User: What is the target?

Advisor: It is an HNH endonuclease signature motif containing protein from Sporomusa, possibly just one domain of it. The binder is a nanobody.

User: Here are the sequences.

Target: MMVTPIPKTPRVSDRKTFERCKSETCEVDGSPTYGIGPHHIITRGASGPDIPENLIQLCWTCHYVKIPAGKYSQDFLFGVVGRRLRKSGEECRKAVRRAMGYAVT

Starting nanobody: QVQLQESGGGLVQAGGSLRLSCAASGTFFSILTFGWYRQAPGKERELVAGIQNTGRENYADSVKSRFTISRDNAKNTVYLQMNSLKPEDTAVYYCAAHDYWNDEQAYWGQGTQVTVSS

Folding the sequences together gives this model.
Amino acid sequence: MMVTPIPKTPRVSDRKTFERCKSETCEVDGSPTYGIGPHHIITRGASGPDIPENLIQLCWTCHYVKIPAGKYSQDFLFGVVGRRLRKSGEECRKAVRRAMGYAVT
Amino acid sequence: QVQLQESGGGLVQAGGSLRLSCAASGTFFSILTFGWYRQAPGKERELVAGIQNTGRENYADSVKSRFTISRDNAKNTVYLQMNSLKPEDTAVYYCAAHDYWNDEQAYWGQGTQVTVSS
């Protein structure tokens, strides 16, 4: 396990990318989303970036009930995003860590 | 920081109506998205109705056409009008506020009990 340096990079904020990641269909269960904003897999409070690999569109139930209840792991959510982006969930997590300024193995 | 206080719950016969209110304080009301949720004993909390900062509404299938969500930005209040109530609507009803851009936090009220007798 490599020692991760302390990030020096400001959080990547990109409202245009945030809006492009919206959809009317939940990426987890196919339910309508009614246009609520996507979920940050790595949260904004943890400096999660506004990049497609970190943004997952969920319905209200998944977003506001199931996520806070701990029903989905980060690895599961990155896997779901990976299907949309044609990359593995691990590749998504690495892209996110790179955008946060961490060394990636 | 947002504080929410629900009111308007109570006991009502099946077929009756109630109006729930959610008074919000401590933040910019107009930029928030609000949801009414409910939780019956032994069940998971579920979304009943949502209203976005844009005014776009959505409803759970079980309450469509019977419940109406609305917001009054001048009074910093969100409402849930509940008509044609059924015993299966019995639950604690919660108001929650969500930030469209920053989804990591939700602010929850304490809840108000709605009991529908047959």

Where is the site?

Advisor: It spans target helix residues such as F18, E19, W60, H63, Y64 and V65, and loop residues including Y34 to H40, T43 and R44. Numbering runs sequentially along each chain, with no antibody scheme. All structures and outcomes here are computed predictions, untested by experiment.

User: What does F34Q do in the nanobody's CDR1?

Advisor: The design scores far below the start, our running best. Binder F34 only grazes target W60, and glutamine makes no lasting contact with the target. The ring may mainly support the nanobody's own fold, which a polar side chain would do poorly.

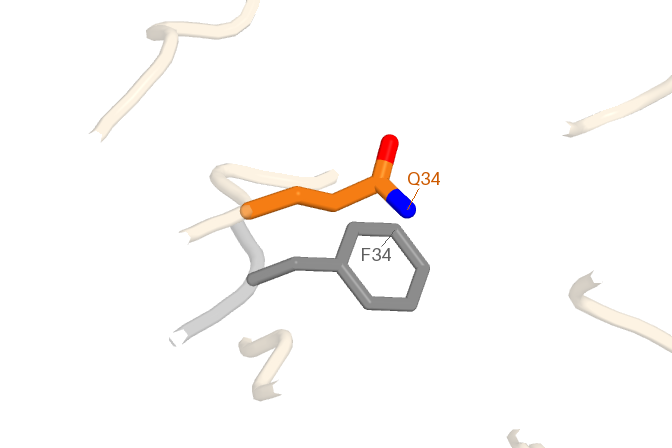
Close-up of F34Q, with no target residue near enough to draw; throughout, old side chains are gray, new ones orange and target residues blue. These views use one predicted model apiece and draw its polar contacts as dashes; the text counts only contacts that most of the models share.

User: And N58E+D103N, in CDR2 and CDR3?

Advisor: Predicted affinity is lower. Binder E58 keeps the hydrogen bond to target W60 but loses the packing against it. Binder D103 hydrogen-bonds to target H39, H40 and H63, whereas the neutral N103 turns to the backbone of target G37 and P38 while staying against H63. Either change could be responsible.

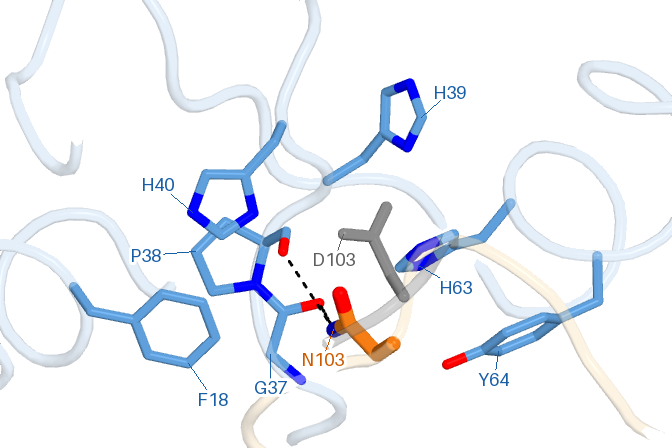
Close-up of D103N with target G37, P38, H39, H40, H63 and Y64.

User: What about G50V+D103Y?

Advisor: This design is predicted to bind more weakly than the start. In CDR2, valine presses against target W60, which glycine hardly reaches. Tyrosine at 103 gives up the histidine hydrogen bonds and lies against target F18. The nanobody repositions, and its R56 loses target E24 and Y34, so added bulk seems a poor trade for these polar contacts.

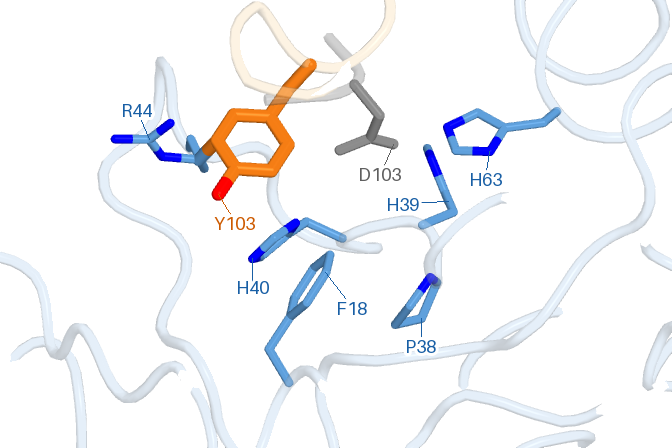
Close-up of D103Y with target F18, H39, H40 and H63.

User: How does D103G fare?

Advisor: It scores far below the start. Glycine hydrogen-bonds through its backbone to target H63 and Y64, but has no side chain for H39 and H40, and the nanobody settles differently. A polar side chain here probably helps anchor CDR3, and glycine may also loosen the loop.

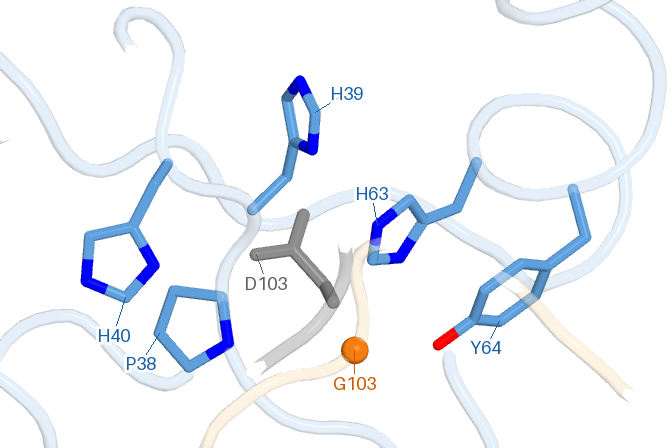
Close-up of D103G with target H39, H40, H63 and Y64.

User: What happens with R56Y+N58F in CDR2?

Advisor: The predicted affinity is lower than the start's. Binder R56 forms a salt bridge with target E24 and a hydrogen bond to the Y34 backbone, while tyrosine merely brushes Y34. Binder F58 still lies against target Y34 and W60 but cannot hydrogen-bond to W60. The lost polar contacts may explain the drop, though the changes can't be separated.

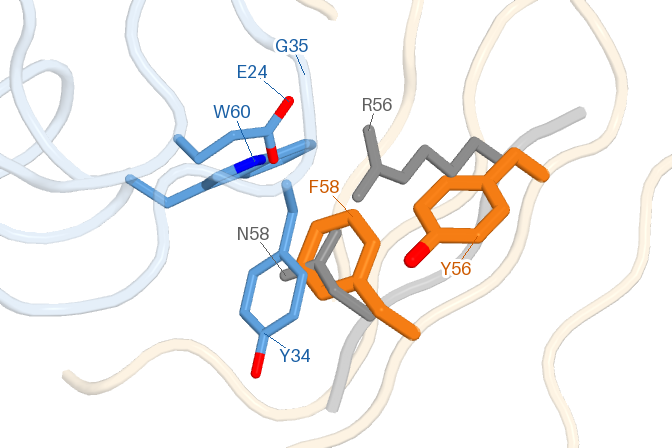
Close-up of R56Y+N58F with target E24, Y34, G35 and W60.

User: And G50I+W101Y?

Advisor: That scores below the start. Isoleucine leans on target W60, and binder R56 loses its hold on target E24 and Y34, as it does in the valine design. In CDR3, Y101 keeps tryptophan's contacts with target R15, F18 and R44 but loses E19. Crowding at 50 is plausible, though not isolated here.

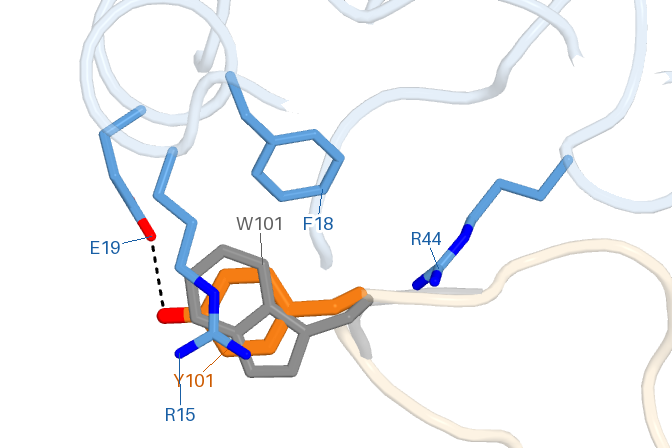
Close-up of W101Y with target R15, F18, E19 and R44.

User: What does D103N+Q105Y do in CDR3?

Advisor: It is predicted to bind more tightly and becomes the running best. Binder N103 trades aspartate's bonds to target H39 and H40 for the G37 and P38 backbone, which suits an amide that can donate hydrogen bonds. Its own backbone bonds to target H63 and Y64. Binder Y105 skims target T43 and Y64, where glutamine has no stable contact, and binder R45 and A106 gain target V65 and Y64 respectively. D103N also appears in a design that scores lower, so its companion change seems to matter.

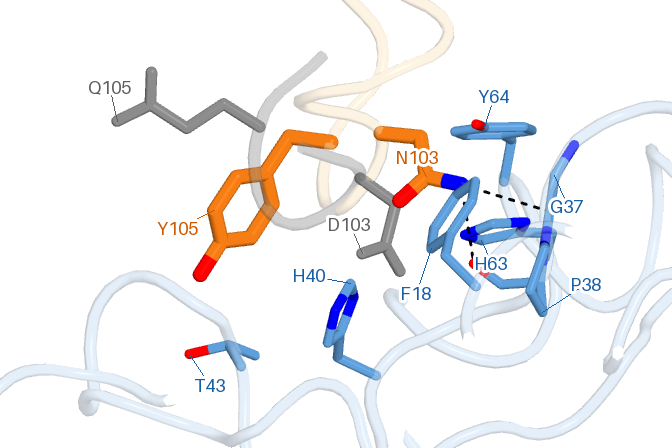
Close-up of D103N+Q105Y with target G37, P38, T43, H63 and Y64.

User: Building on that, what about A106L in CDR3?

Advisor: Predicted affinity is much lower. Leucine rests against target Y64 just as alanine does, but binder W108 loses Y64, binder R45 loses target V65, and binder Y100 loses its bond to target K22. The larger side chain probably wedges the surfaces apart.

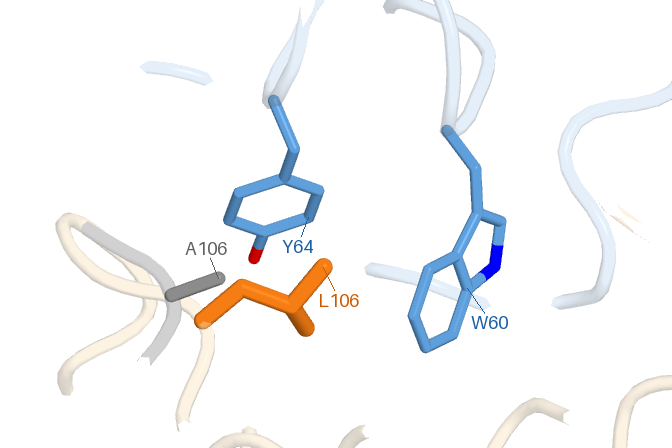
Close-up of A106L with target W60 and Y64.

User: How does G50H do?

Advisor: It scores far below the running best. Histidine reaches target Y34 and W60, but framework residue L47 of the binder moves from W60 to Y34, and binder Y37 loses target V65. Glycine apparently leaves room that the target's W60 needs.

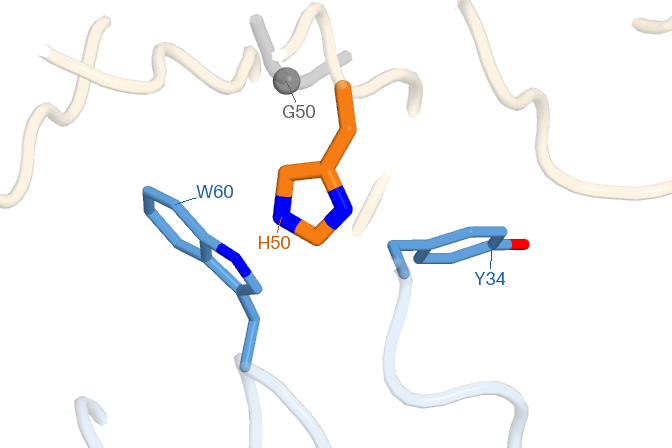
Close-up of G50H with target Y34 and W60.

User: And G50T?

Advisor: The design is predicted to bind much more weakly. Threonine meets target W60, and binder Y37 gains hydrogen bonds to the target backbone, but binder R56 loses target E24 and Y34, and binder R45 loses target V65. Even a modest side chain here seems to disturb the surrounding fit.

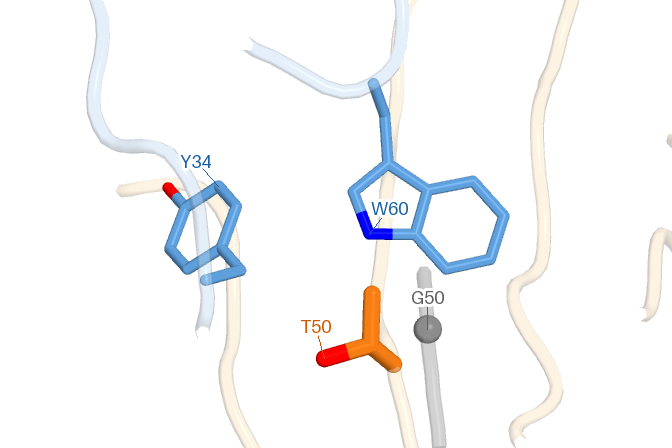
Close-up of G50T with target Y34 and W60.

User: What comes of R56V+A106F?

Advisor: This falls far below the running best in score. No reliable binding arrangement is predicted, so the new contacts are unknown. Valine cannot make arginine's salt bridge to target E24, and phenylalanine may be too large beside target Y64, but both explanations are inferences.

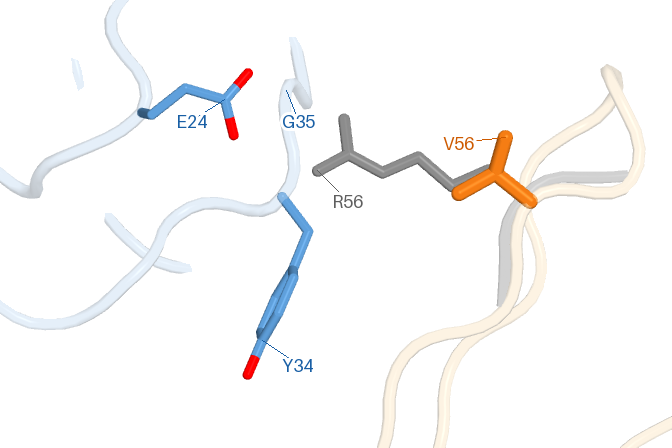
Close-up of R56V, laid onto the running best's pose, with target E24, Y34 and G35.

User: What about Y105N?

Advisor: Predicted affinity is higher, making this the running best. Tyrosine lightly touches target T43 and Y64, and asparagine only grazes Y64. The contacts don't explain the gain, but the aromatic ring appears unnecessary.

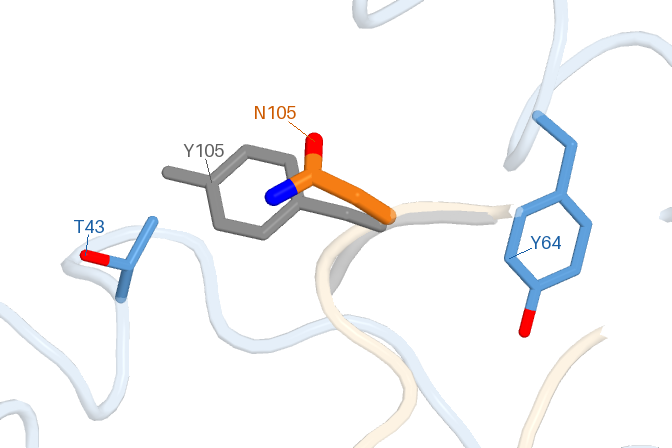
Close-up of Y105N with target T43 and Y64.

User: And W101D+E104D in CDR3?

Advisor: The design scores above the running best and replaces it. Binder D101 gives up tryptophan's packing against target R15, F18 and E19 but keeps the backbone bond to R44, which binder N102 now also hydrogen-bonds to. Binder E104 rests on target T43, while the shorter D104 adds hydrogen bonds to target H39 and H40 and to the backbone of H40 and R44. This returns a carboxylate to the histidines, a natural pairing, though neither change can take the credit alone.

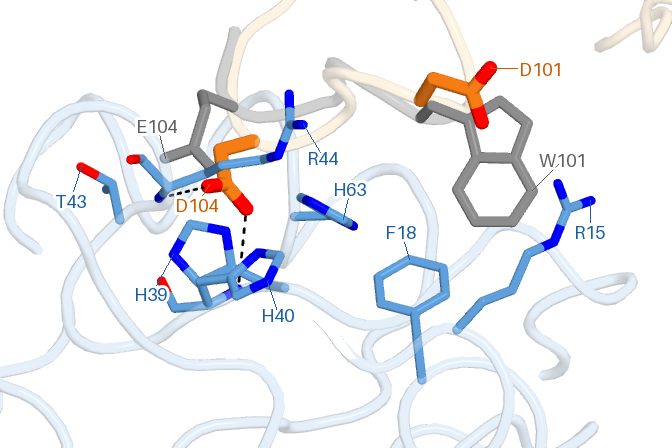
Close-up of W101D+E104D with target R15, F18, H39, H40, T43 and R44.

User: What does R56Q do?

Advisor: It scores about level with the running best, which keeps R56. Glutamine loses the salt bridge to target E24 and the contacts with Y34, and binder N58 slips off target W60. Those contacts seem dispensable here, so their loss may not be why earlier designs score lower.

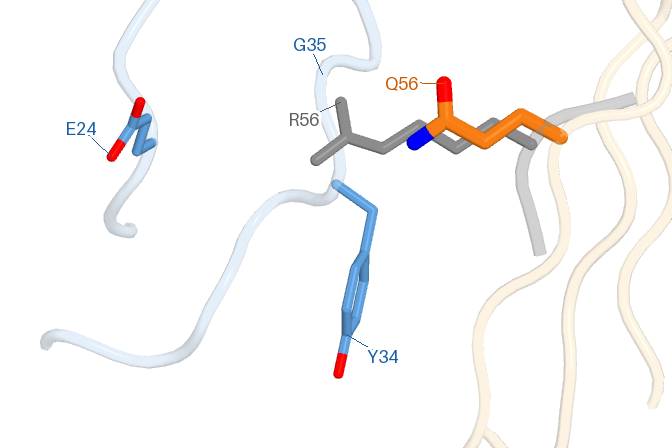
Close-up of R56Q with target E24, Y34 and G35.

User: How about Y100L+N103P in CDR3?

Advisor: It is predicted to bind far more weakly. Binder Y100 lies against target F18 and G37 and hydrogen-bonds to E19 and K22, whereas leucine ends up at target Y64. Proline lacks both asparagine's amide and a backbone NH, and makes only glancing contacts around target H39, H63 and Y64. Either change could unseat the loop.

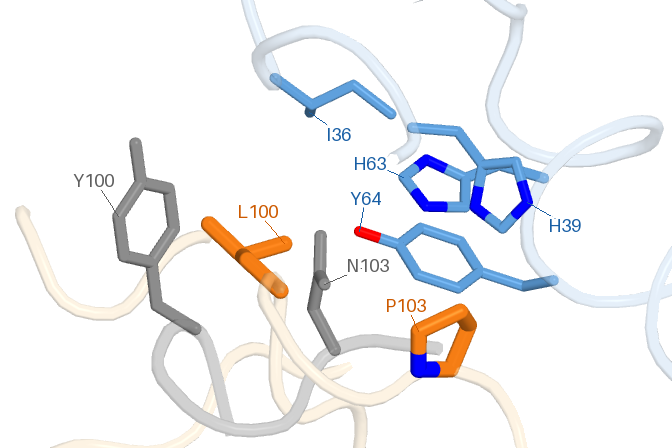
Close-up of Y100L+N103P, with the old binder laid onto the new pose, showing target I36, H39, H63 and Y64.

User: And Y100F+N103D?

Advisor: Predicted affinity is far lower. Binder F100, lacking the hydroxyl, also leaves target E19 and K22 for Y64. Binder D103 loses asparagine's hydrogen bonds and only skims target T43 and R44. Aspartate here reaches the histidines in the start, but it now has acidic neighbors at 101 and 104 that may repel it. The two effects can't be told apart.

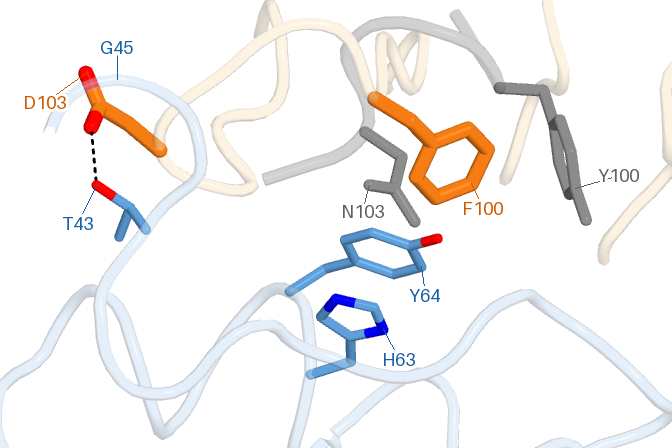
Close-up of Y100F+N103D, with the old binder laid onto the new pose, showing target T43, G45, H63 and Y64.

User: What happens with A106M?

Advisor: It scores far below the running best. Alanine sits against target Y64, but with methionine the complex has no dependable predicted structure. Together with the leucine and phenylalanine designs, this suggests little spare room at 106.

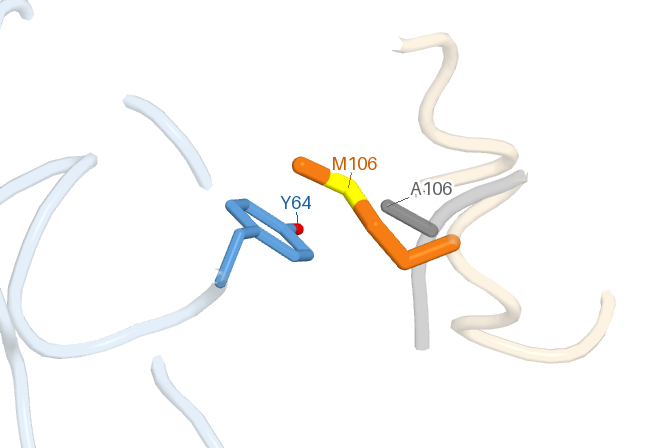
Close-up of A106M, laid onto the running best's pose, with target Y64.

User: Which design is best overall?

Advisor: The one carrying W101D+D103N+E104D+Q105N relative to the start. It is predicted to bind far more tightly, with a confidently modelled interface.

Its sequence: QVQLQESGGGLVQAGGSLRLSCAASGTFFSILTFGWYRQAPGKERELVAGIQNTGRENYADSVKSRFTISRDNAKNTVYLQMNSLKPEDTAVYYCAAHDYDNNDNAYWGQGTQVTVSS

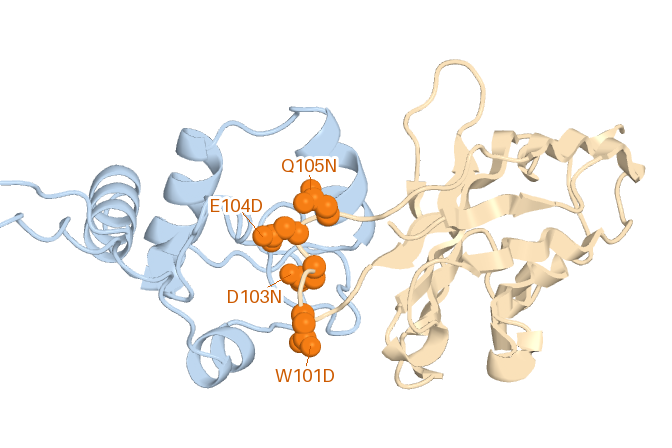
The whole final complex, with the target pale blue, the binder pale orange and side chains that differ from the start as orange spheres.

User: So what does this target want from a binder?

Advisor: The predictions favor short polar side chains in CDR3. Binder D104 engages target H39 and H40, N103 bonds to the target backbone at G37 and P38, and D101 and N102 hold target R44. Asparagine is preferred over tyrosine at 105. Binder Y100 spans target F18, E19 and K22, and its hydroxyl looks useful, although it is never changed alone.

They also favor a close fit over the target's hydrophobic patch. Binder T33, L47, Q52 and N58 surround target W60, while binder Y37, R45, H98, A106 and W108 cover target Y64 and V65. Binder R56 reaches target E24, but glutamine scores similarly.

On these predictions, avoid anything larger than glycine at binder position 50 or alanine at 106, and avoid glutamine in place of binder F34. Glycine at 103 is disfavored, as are the designs with tyrosine or proline there, or with aspartate beside D104.